Redesigning a minibinder against a Phytophthora DUF7587 domain-containing protein

The surface covered by this binder, on a DUF7587 domain-containing protein from Phytophthora, was a patchwork of helices, strands and loops. It presented tryptophans, tyrosines, histidines and a methionine, with charged side chains among them. All structures and all shifts in binding described here were computed, and none was checked by experiment.

The target sequence, possibly one domain of the protein: MPSTTAKIVAQYECDQIPSKLYRVRYSGNQSLKSRCRPAFTVSNDFKTAVEQHLTWCSCEPTPFVSLFGDQNHAMNWAHHLLEHGYHDVVLLEIDSSRLGPLFRVRDLVTNHKVQTTLPEYMYQDEYLVLRKIPRRSIINKISVELEK

The starting minibinder, 76 residues long: MLTPEQQELVELIIEHLELGIEVDSDSVMEYLYQVADAYGEDPAKAKKALSHLSPEQIAEKREMARKAIKEYRASQ

This is the structural model for those sequences.
Amino acid sequence: MPSTTAKIVAQYECDQIPSKLYRVRYSGNQSLKSRCRPAFTVSNDFKTAVEQHLTWCSCEPTPFVSLFGDQNHAMNWAHHLLEHGYHDVVLLEIDSSRLGPLFRVRDLVTNHKVQTTLPEYMYQDEYLVLRKIPRRSIINKISVELEK
Amino acid sequence: MLTPEQQELVELIIEHLELGIEVDSDSVMEYLYQVADAYGEDPAKAKKALSHLSPEQIAEKREMARKAIKEYRASQ
Repeated sequence: MPSTTAKIVAQYECDQIPSKLYRVRYSGNQSLKSRCRPAFTVSNDFKTAVEQHLTWCSCEPTPFVSLFGDQNHAMNWAHHLLEHGYHDVVLLEIDSSRLGPLFRVRDLVTNHKVQTTLPEYMYQDEYLVLRKIPRRSIINKISVELEK
Repeated sequence: MLTPEQQELVELIIEHLELGIEVDSDSVMEYLYQVADAYGEDPAKAKKALSHLSPEQIAEKREMARKAIKEYRASQ
């Protein structure tokens, strides 16, 4: 039997997924794995976890890993991190067909009543993967440098 | 011009970023840097970056930021 968590997750999975998604790793966050495991008893647990993920200064870990839908946005963020003194900045290109359950933040906000105080342009191309980005999903790595 | 409440929030955002406190969402991190960068350039731009927040949301974010900073410092 599918778990209660799996049944809840299925309600929120996005139907339209880009073939490629992007992750930026850097000295402040090298992880491809969420800080906690998914554990949803009711649908509201899922929405609360997404809202926590999008909440500034929430100390609570969530079971999600953020991905960019737009390579240019991810690259701009990578350069911004370099400008602020982070190092070991790598842009990962991800084969979305090799990921577990995926959610589009914009769809969660517009269609599933997830609340956030972030302006829409901050999350319009954000995707969340449940739990982790498997190494087998990484199809390219680009080291990002400040060079002119 | 920033209100005193907005000014404190910006200062807490900057402290949070300088401490390197972990943030799961890239969208949140990017927003925090947008506010901090705007303030460093011109306080009026920081006011614009905060303009979508109600006074109640400003108060809530200040409390959350104070708590996060306090907990981080206690854990070091």

The binder's second helix supplied much of the starting interface, joined by helices 1 and 4 and two loops. At each step a script made several changes to the best design so far, which I call the template.

Step 1 put S27T/Q34F/D37H in place, and predicted binding fell sharply. All three sat on binder helix 2, where Ser27 had hydrogen-bonded to the target's Glu126 and Met122 backbone, Gln34 to its Tyr121, and Asp37 to its His80 and His84. Disturbing these bonds may have been costly, but the variant could not be placed reliably enough to tell. The template stayed.

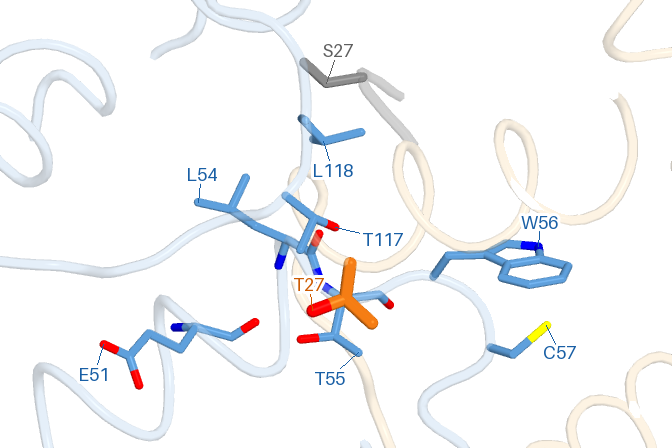
S27T overlaid on the earlier pose, with the old side chain gray, the new one orange, and target residues including Leu54, Trp56 and Leu118 blue. In every panel, a dashed line is a polar contact in that particular model; the text goes by what most predictions agree on, which may be fewer bonds.

When E22D/E71A was modeled in step 2, the complex was essentially unaffected, and the changes were not kept. Binder loop residue Glu22 had formed a salt bridge with target Arg35, whereas the shorter aspartate only brushed target Gly28 and Asn29. On helix 4, Ala71 gave up a marginal contact with target Cys59. Neither glutamate seemed essential.

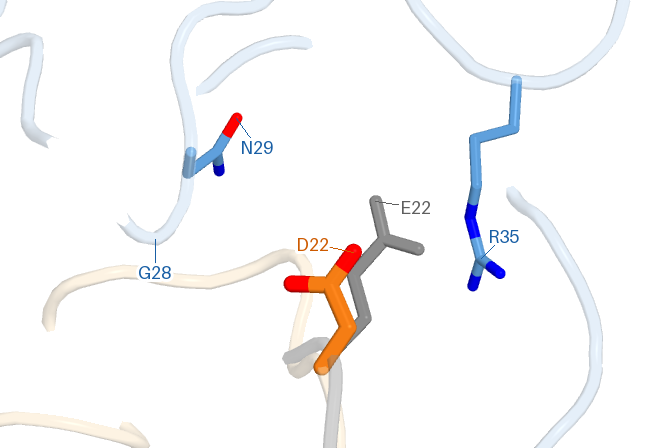
E22D with target Gly28, Asn29 and Arg35.

Introducing E30H/L32F in step 3 decreased predicted affinity. On binder helix 2, His30 kept the glutamate's hydrogen bond to target His73 and added packing against target Asn76 and His80, while Phe32 reached target Cys57 as well as Trp56. However, binder Asp37 now lay near target Glu83. That repulsion may have outweighed the extra packing, and the pair was dropped.

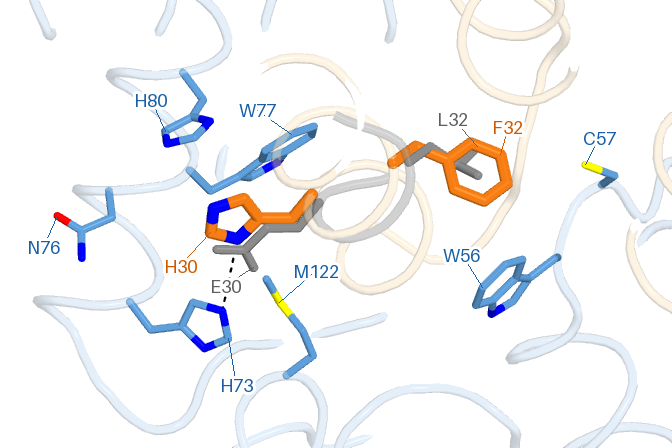
E30H/L32F with target Trp56, Cys57, His73, Asn76, Trp77, His80 and Met122.

If S25L/L32M/A65I was made, as in step 4, binding was expected to be much poorer. In the template, loop residue Ser25 rested against target His53, Leu32 lay on target Trp56, and Ala65 on helix 4 grazed target Cys57. Extra bulk at binder positions 25 and 65 may not have fitted, though no trustworthy complex emerged to show it. Nothing was retained.

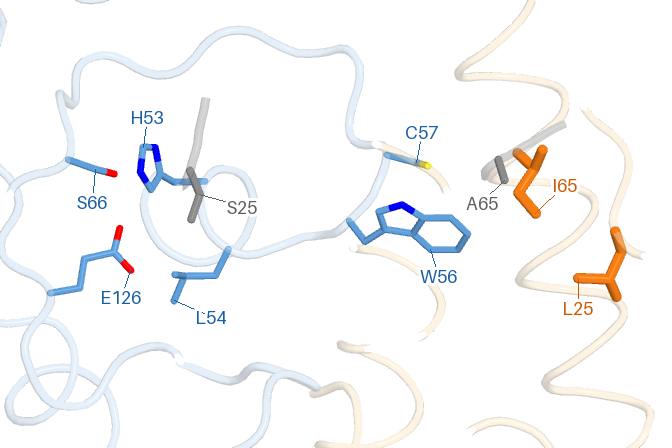
S25L and A65I overlaid on the earlier pose, with target residues including His53, Cys57 and Glu126.

The predicted effect of Y33W/K61D/E71L in step 5 was a large reduction in binding, so the template stood. Binder Tyr33 had nestled among the target's Trp77, His80, His84 and Tyr86, hydrogen-bonding to the last. Binder Lys61 had lain against target Trp56 and bonded to Thr117, while position 71 was peripheral. Tryptophan lacks tyrosine's hydroxyl and aspartate lacks lysine's reach, so either could have hurt, but the new arrangement was uncertain.

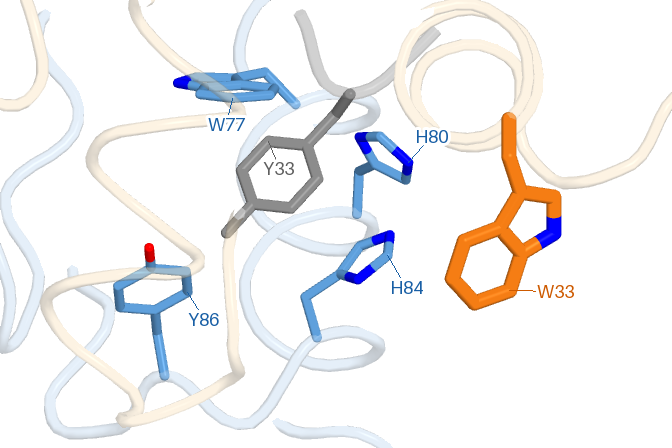
Y33W overlaid on the earlier pose, with target Trp77, His80, His84 and Tyr86.

For H52Q/M64Q/A68R in step 6, computed affinity was greatly diminished versus the template. Binder loop residue His52 had bonded to the target's Thr117 backbone and leaned on its Pro119. On helix 4, Met64 had covered target Thr55 and Cys57, with Ala68 at the fringe. None of the replacements held a steady contact, and binder Lys61 also lost its Trp56 packing and Thr117 bond to the target. This flank apparently loosened, and the set was discarded.

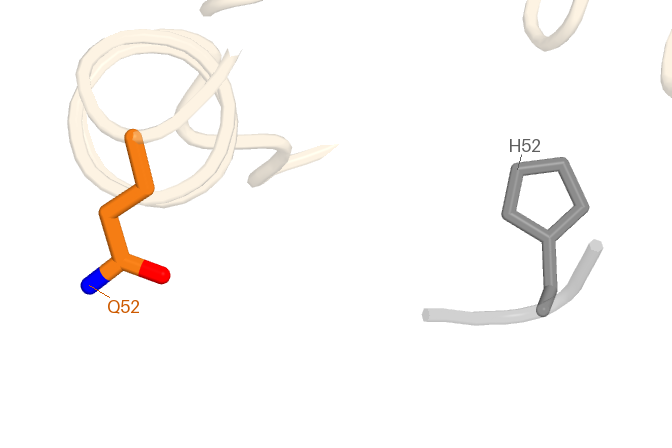
H52Q, with the old binder overlaid on the new pose.

With Y31F/L32V/K61V in place in step 7, modeled binding dropped steeply. Binder Tyr31 had covered target Leu118, Pro119 and Met122, and binder Leu32 and Lys61 had both touched target Trp56. Two short valines might have left that indole ring poorly covered, although there was no dependable structure to inspect. The template was unchanged.

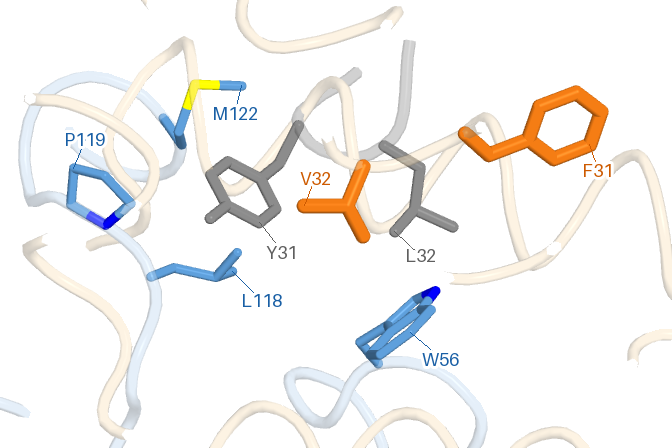
Y31F and L32V overlaid on the earlier pose, with target Trp56, Leu118, Pro119 and Met122.

When V28Q/Y31L/Q57Y was modeled in step 8, the complex was destabilized. Binder Gln28 added hydrogen bonds to the backbone of target Leu54 and Trp56, where valine had only packed, and Tyr57 on helix 4 added one to target Thr117. But binder Leu31 no longer reached target Pro119, and the salt bridge from binder Asp26 to target Arg23 was among several losses elsewhere. The new bonds apparently did not compensate, and the changes were left behind.

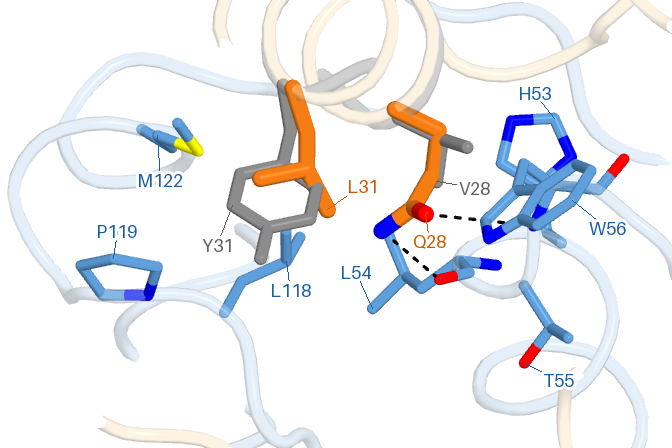
V28Q and Y31L with target residues including Leu54, Trp56, Pro119 and Met122.

Introducing H16E/V23P/H52R in step 9 greatly decreased predicted affinity. His16 on binder helix 1 had rested on target Cys57, loop residue Val23 had skimmed target Asn29, and His52 had held the target's Thr117 backbone. A charge beside the cysteine, a stiffer loop or a lost bond could each have contributed, but the variant's placement was unresolved. It was not adopted.

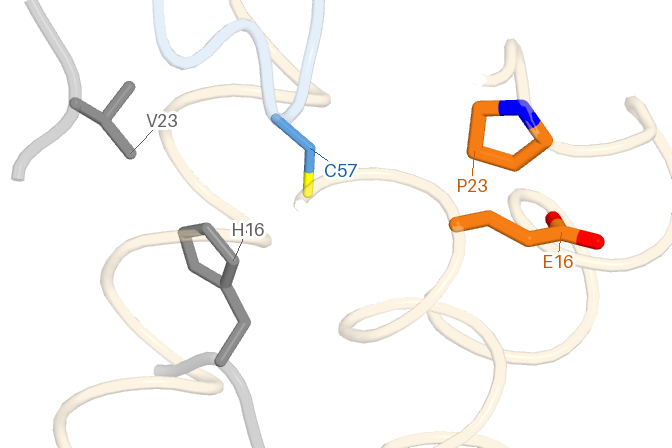
H16E and V23P overlaid on the earlier pose, with target Cys57.

If V23I/M29A was made, as in step 10, the prediction was for far poorer binding, so the template again stood. Binder Val23 had hardly engaged the target, whereas Met29 on helix 2 had packed against target Trp77. Methionine molds well to aromatic rings and alanine offers little surface, which made M29A the likelier cause, though no reliable complex was available.

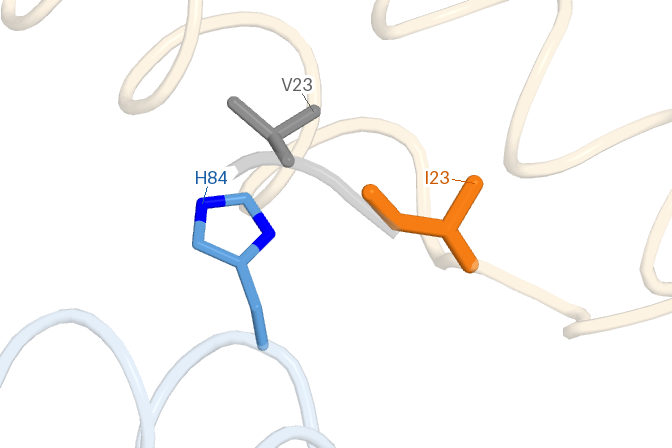
V23I overlaid on the earlier pose, with target His84.

The effect of H16F/S27A in step 11, judged against the template, was an improvement in predicted binding. Binder Phe16 met target Cys57 with a more hydrophobic ring than histidine's. Binder Ala27 gave up serine's hydrogen bonds but stayed against target Met122, a plausible fit for a small, nonpolar, helix-favoring residue. Binder Asp24 also gained a bond to target Thr62, and Leu32 reached target Cys57. Neither change was tested alone, and both entered the template.

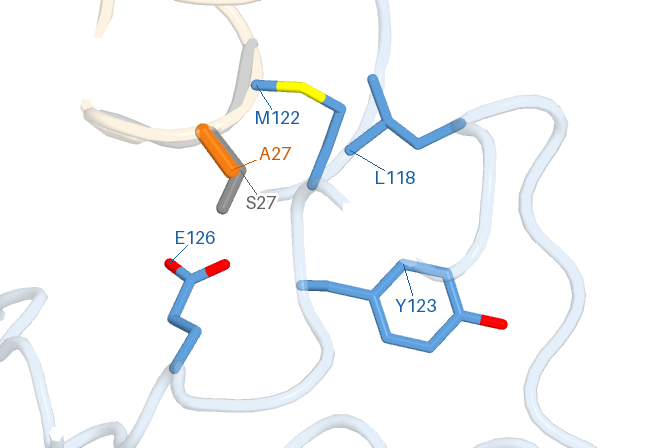
S27A with target Leu118, Met122, Tyr123 and Glu126.

For A27N/E30D in step 12, computed affinity was far below that of the new template. Binder Ala27 had touched target Met122, and Glu30 had engaged the target's His73, Trp77 and Met122. The binder shifted, and neither replacement kept a stable contact. Asparagine may have been too large for its site, or aspartate too short, and both are poorer helix formers. The pair was rejected.

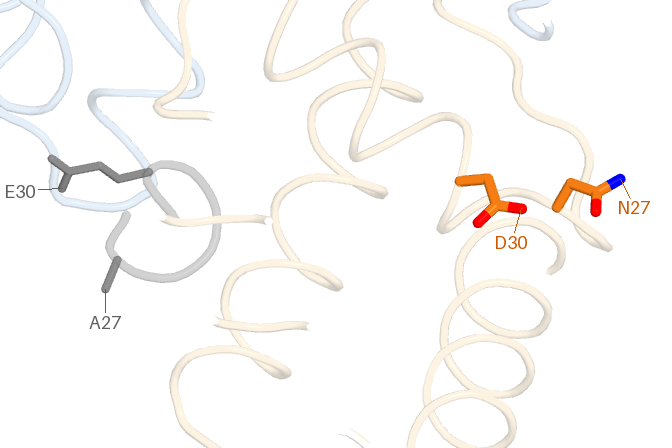
A27N/E30D, with the old binder overlaid on the new pose.

With E22P/M64I/R73K in place in step 13, predicted binding rose. Binder Pro22 surrendered the salt bridge to target Arg35, which had already looked dispensable, and perhaps steadied its loop. Binder Ile64 packed against target Ser58 as well as Thr55, the methionine's partner. Position 73 on helix 4 had no lasting target contact before or after. The credit could not be divided, and all three were carried forward.

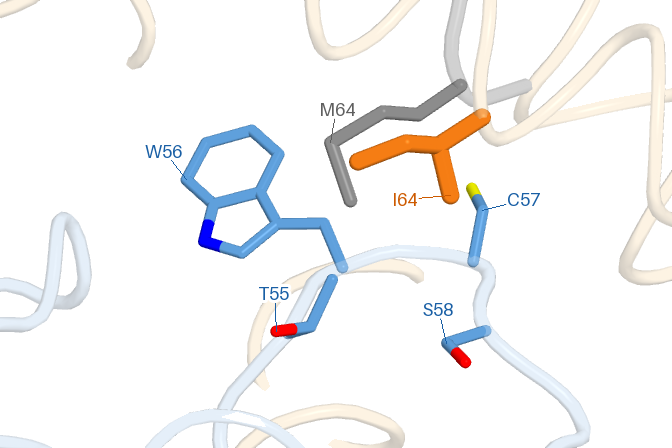
M64I with target Thr55, Trp56, Cys57 and Ser58.

When V23I/D26N/A49L was modeled in step 14, the complex was stabilized, and it became the template. Binder Asn26 lost the salt bridge to target Arg23 but stayed against the target's Ser66 and Phe68 and gained a backbone hydrogen bond to its Glu126. Binder Asp24 and Ala27 added backbone bonds to target Ser66 and Glu126 respectively, suggesting closer seating against the target's strands. Leu49 on binder helix 3 only grazed target Tyr121, and Ile23 made no steady contact. Acceptance of V23I here pointed further toward M29A in step 10, although the templates differed.

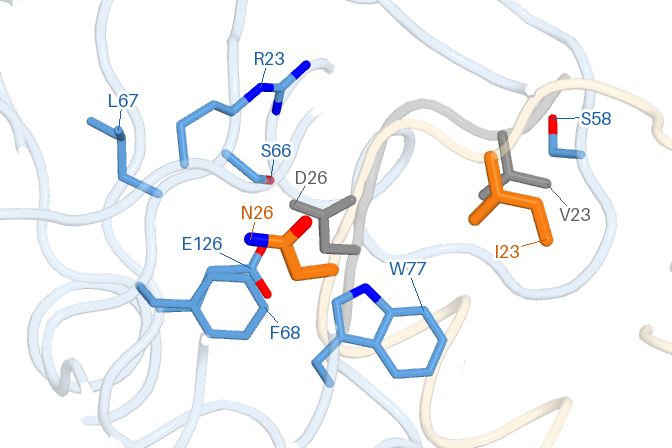
D26N and V23I with target residues including Arg23, Ser66, Phe68 and Glu126.

Introducing S25Q/A65V in step 15 decreased predicted affinity severely. Binder Gln25 still touched target His53 but lacked serine's hydrogen bond to target Glu126, while Val65 met target Cys57 as alanine had. Binder Asp24 lost its bond to target Ser66, and Ala27 left target Met122 and Tyr123. The longer glutamine may have pried this segment away. Neither change was kept.

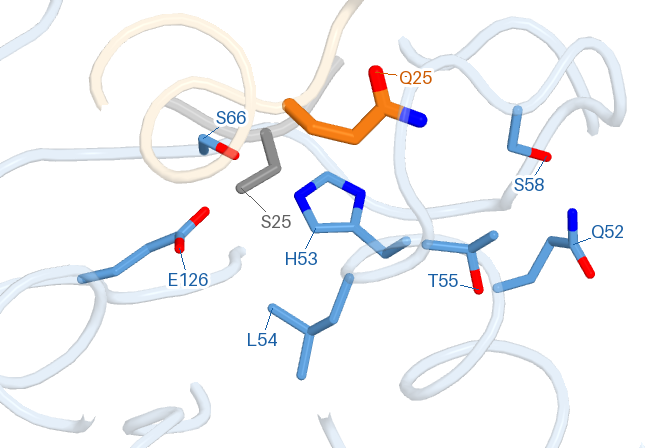
S25Q with target residues including His53, Ser66 and Glu126.

If D24A/V28M/Y31N was made, as in step 16, binding was expected to be poorer. Binder Ala24 could not form aspartate's salt bridge to target Arg35, and Met28 touched target Trp56 instead of Leu54. Binder Asn31 hydrogen-bonded to target Trp56 but lost tyrosine's contact with target Pro119. A polar bond was perhaps a poor trade for a charge pair and a ring, and the template stayed.

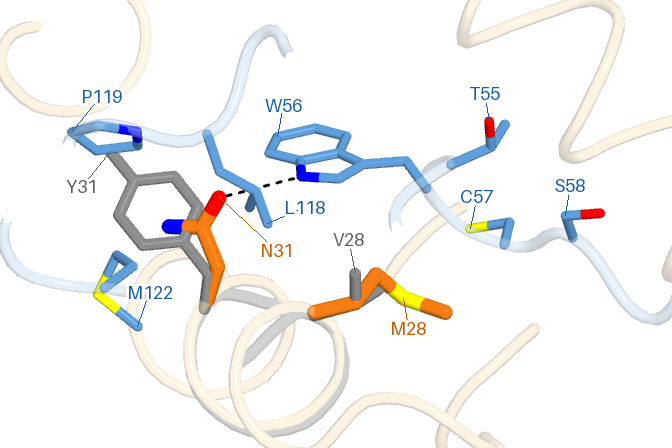
Y31N and V28M with target residues including Trp56, Leu118, Pro119 and Met122.

The computed effect of N26Y/Q34V/A68L in step 17 was a large reduction in binding. Binder Tyr26 spread over target Leu67, Phe68, His73 and Glu126, bonding to the target's Asp125 backbone instead of Glu126, and Leu68 packed against target Cys57 and Ser58. Meanwhile binder Val34 and Ala27 came off target Met122, and Tyr33 came off target Trp77. The added bulk may have displaced helix 2, and the set was dropped.

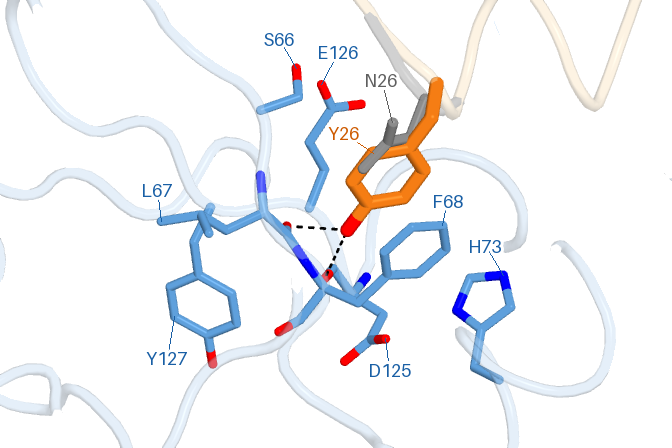
N26Y with target residues including Phe68, His73, Asp125 and Glu126.

The best design was the step 14 template, carrying H16F/E22P/V23I/D26N/S27A/A49L/M64I/R73K. It was predicted to bind far better than the start, with a confidently modeled interface.

Its sequence: MLTPEQQELVELIIEFLELGIPIDSNAVMEYLYQVADAYGEDPAKAKKLLSHLSPEQIAEKREIARKAIKEYKASQ

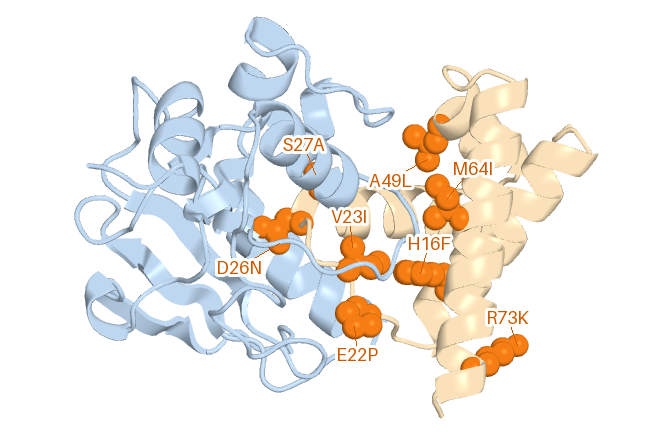
The whole final complex, with the target pale blue, the binder pale orange, and side chains differing from the start as orange spheres.

Because changes always came in groups, the preferences at single positions remained inferences. The predictions favored hydrophobic cover for target Trp56 and Cys57, supplied by binder Ile13, Phe16, Leu32 and the long chain of Lys61, with Ile64 alongside. They favored binder Tyr31 against target Leu118, Pro119 and Met122, and binder Met29, Glu30 and Tyr33 around target Trp77, the latter two bonding to target His73 and Tyr86. Near target Ser66 and Glu126, they favored the compact binder run of Asp24, Ser25, Asn26 and Ala27, held partly by backbone hydrogen bonds. They disfavored sets that enlarged binder positions 25 to 27 or shortened positions 29 to 32 or 61, while the salt bridges from binder positions 22 and 26 were expendable.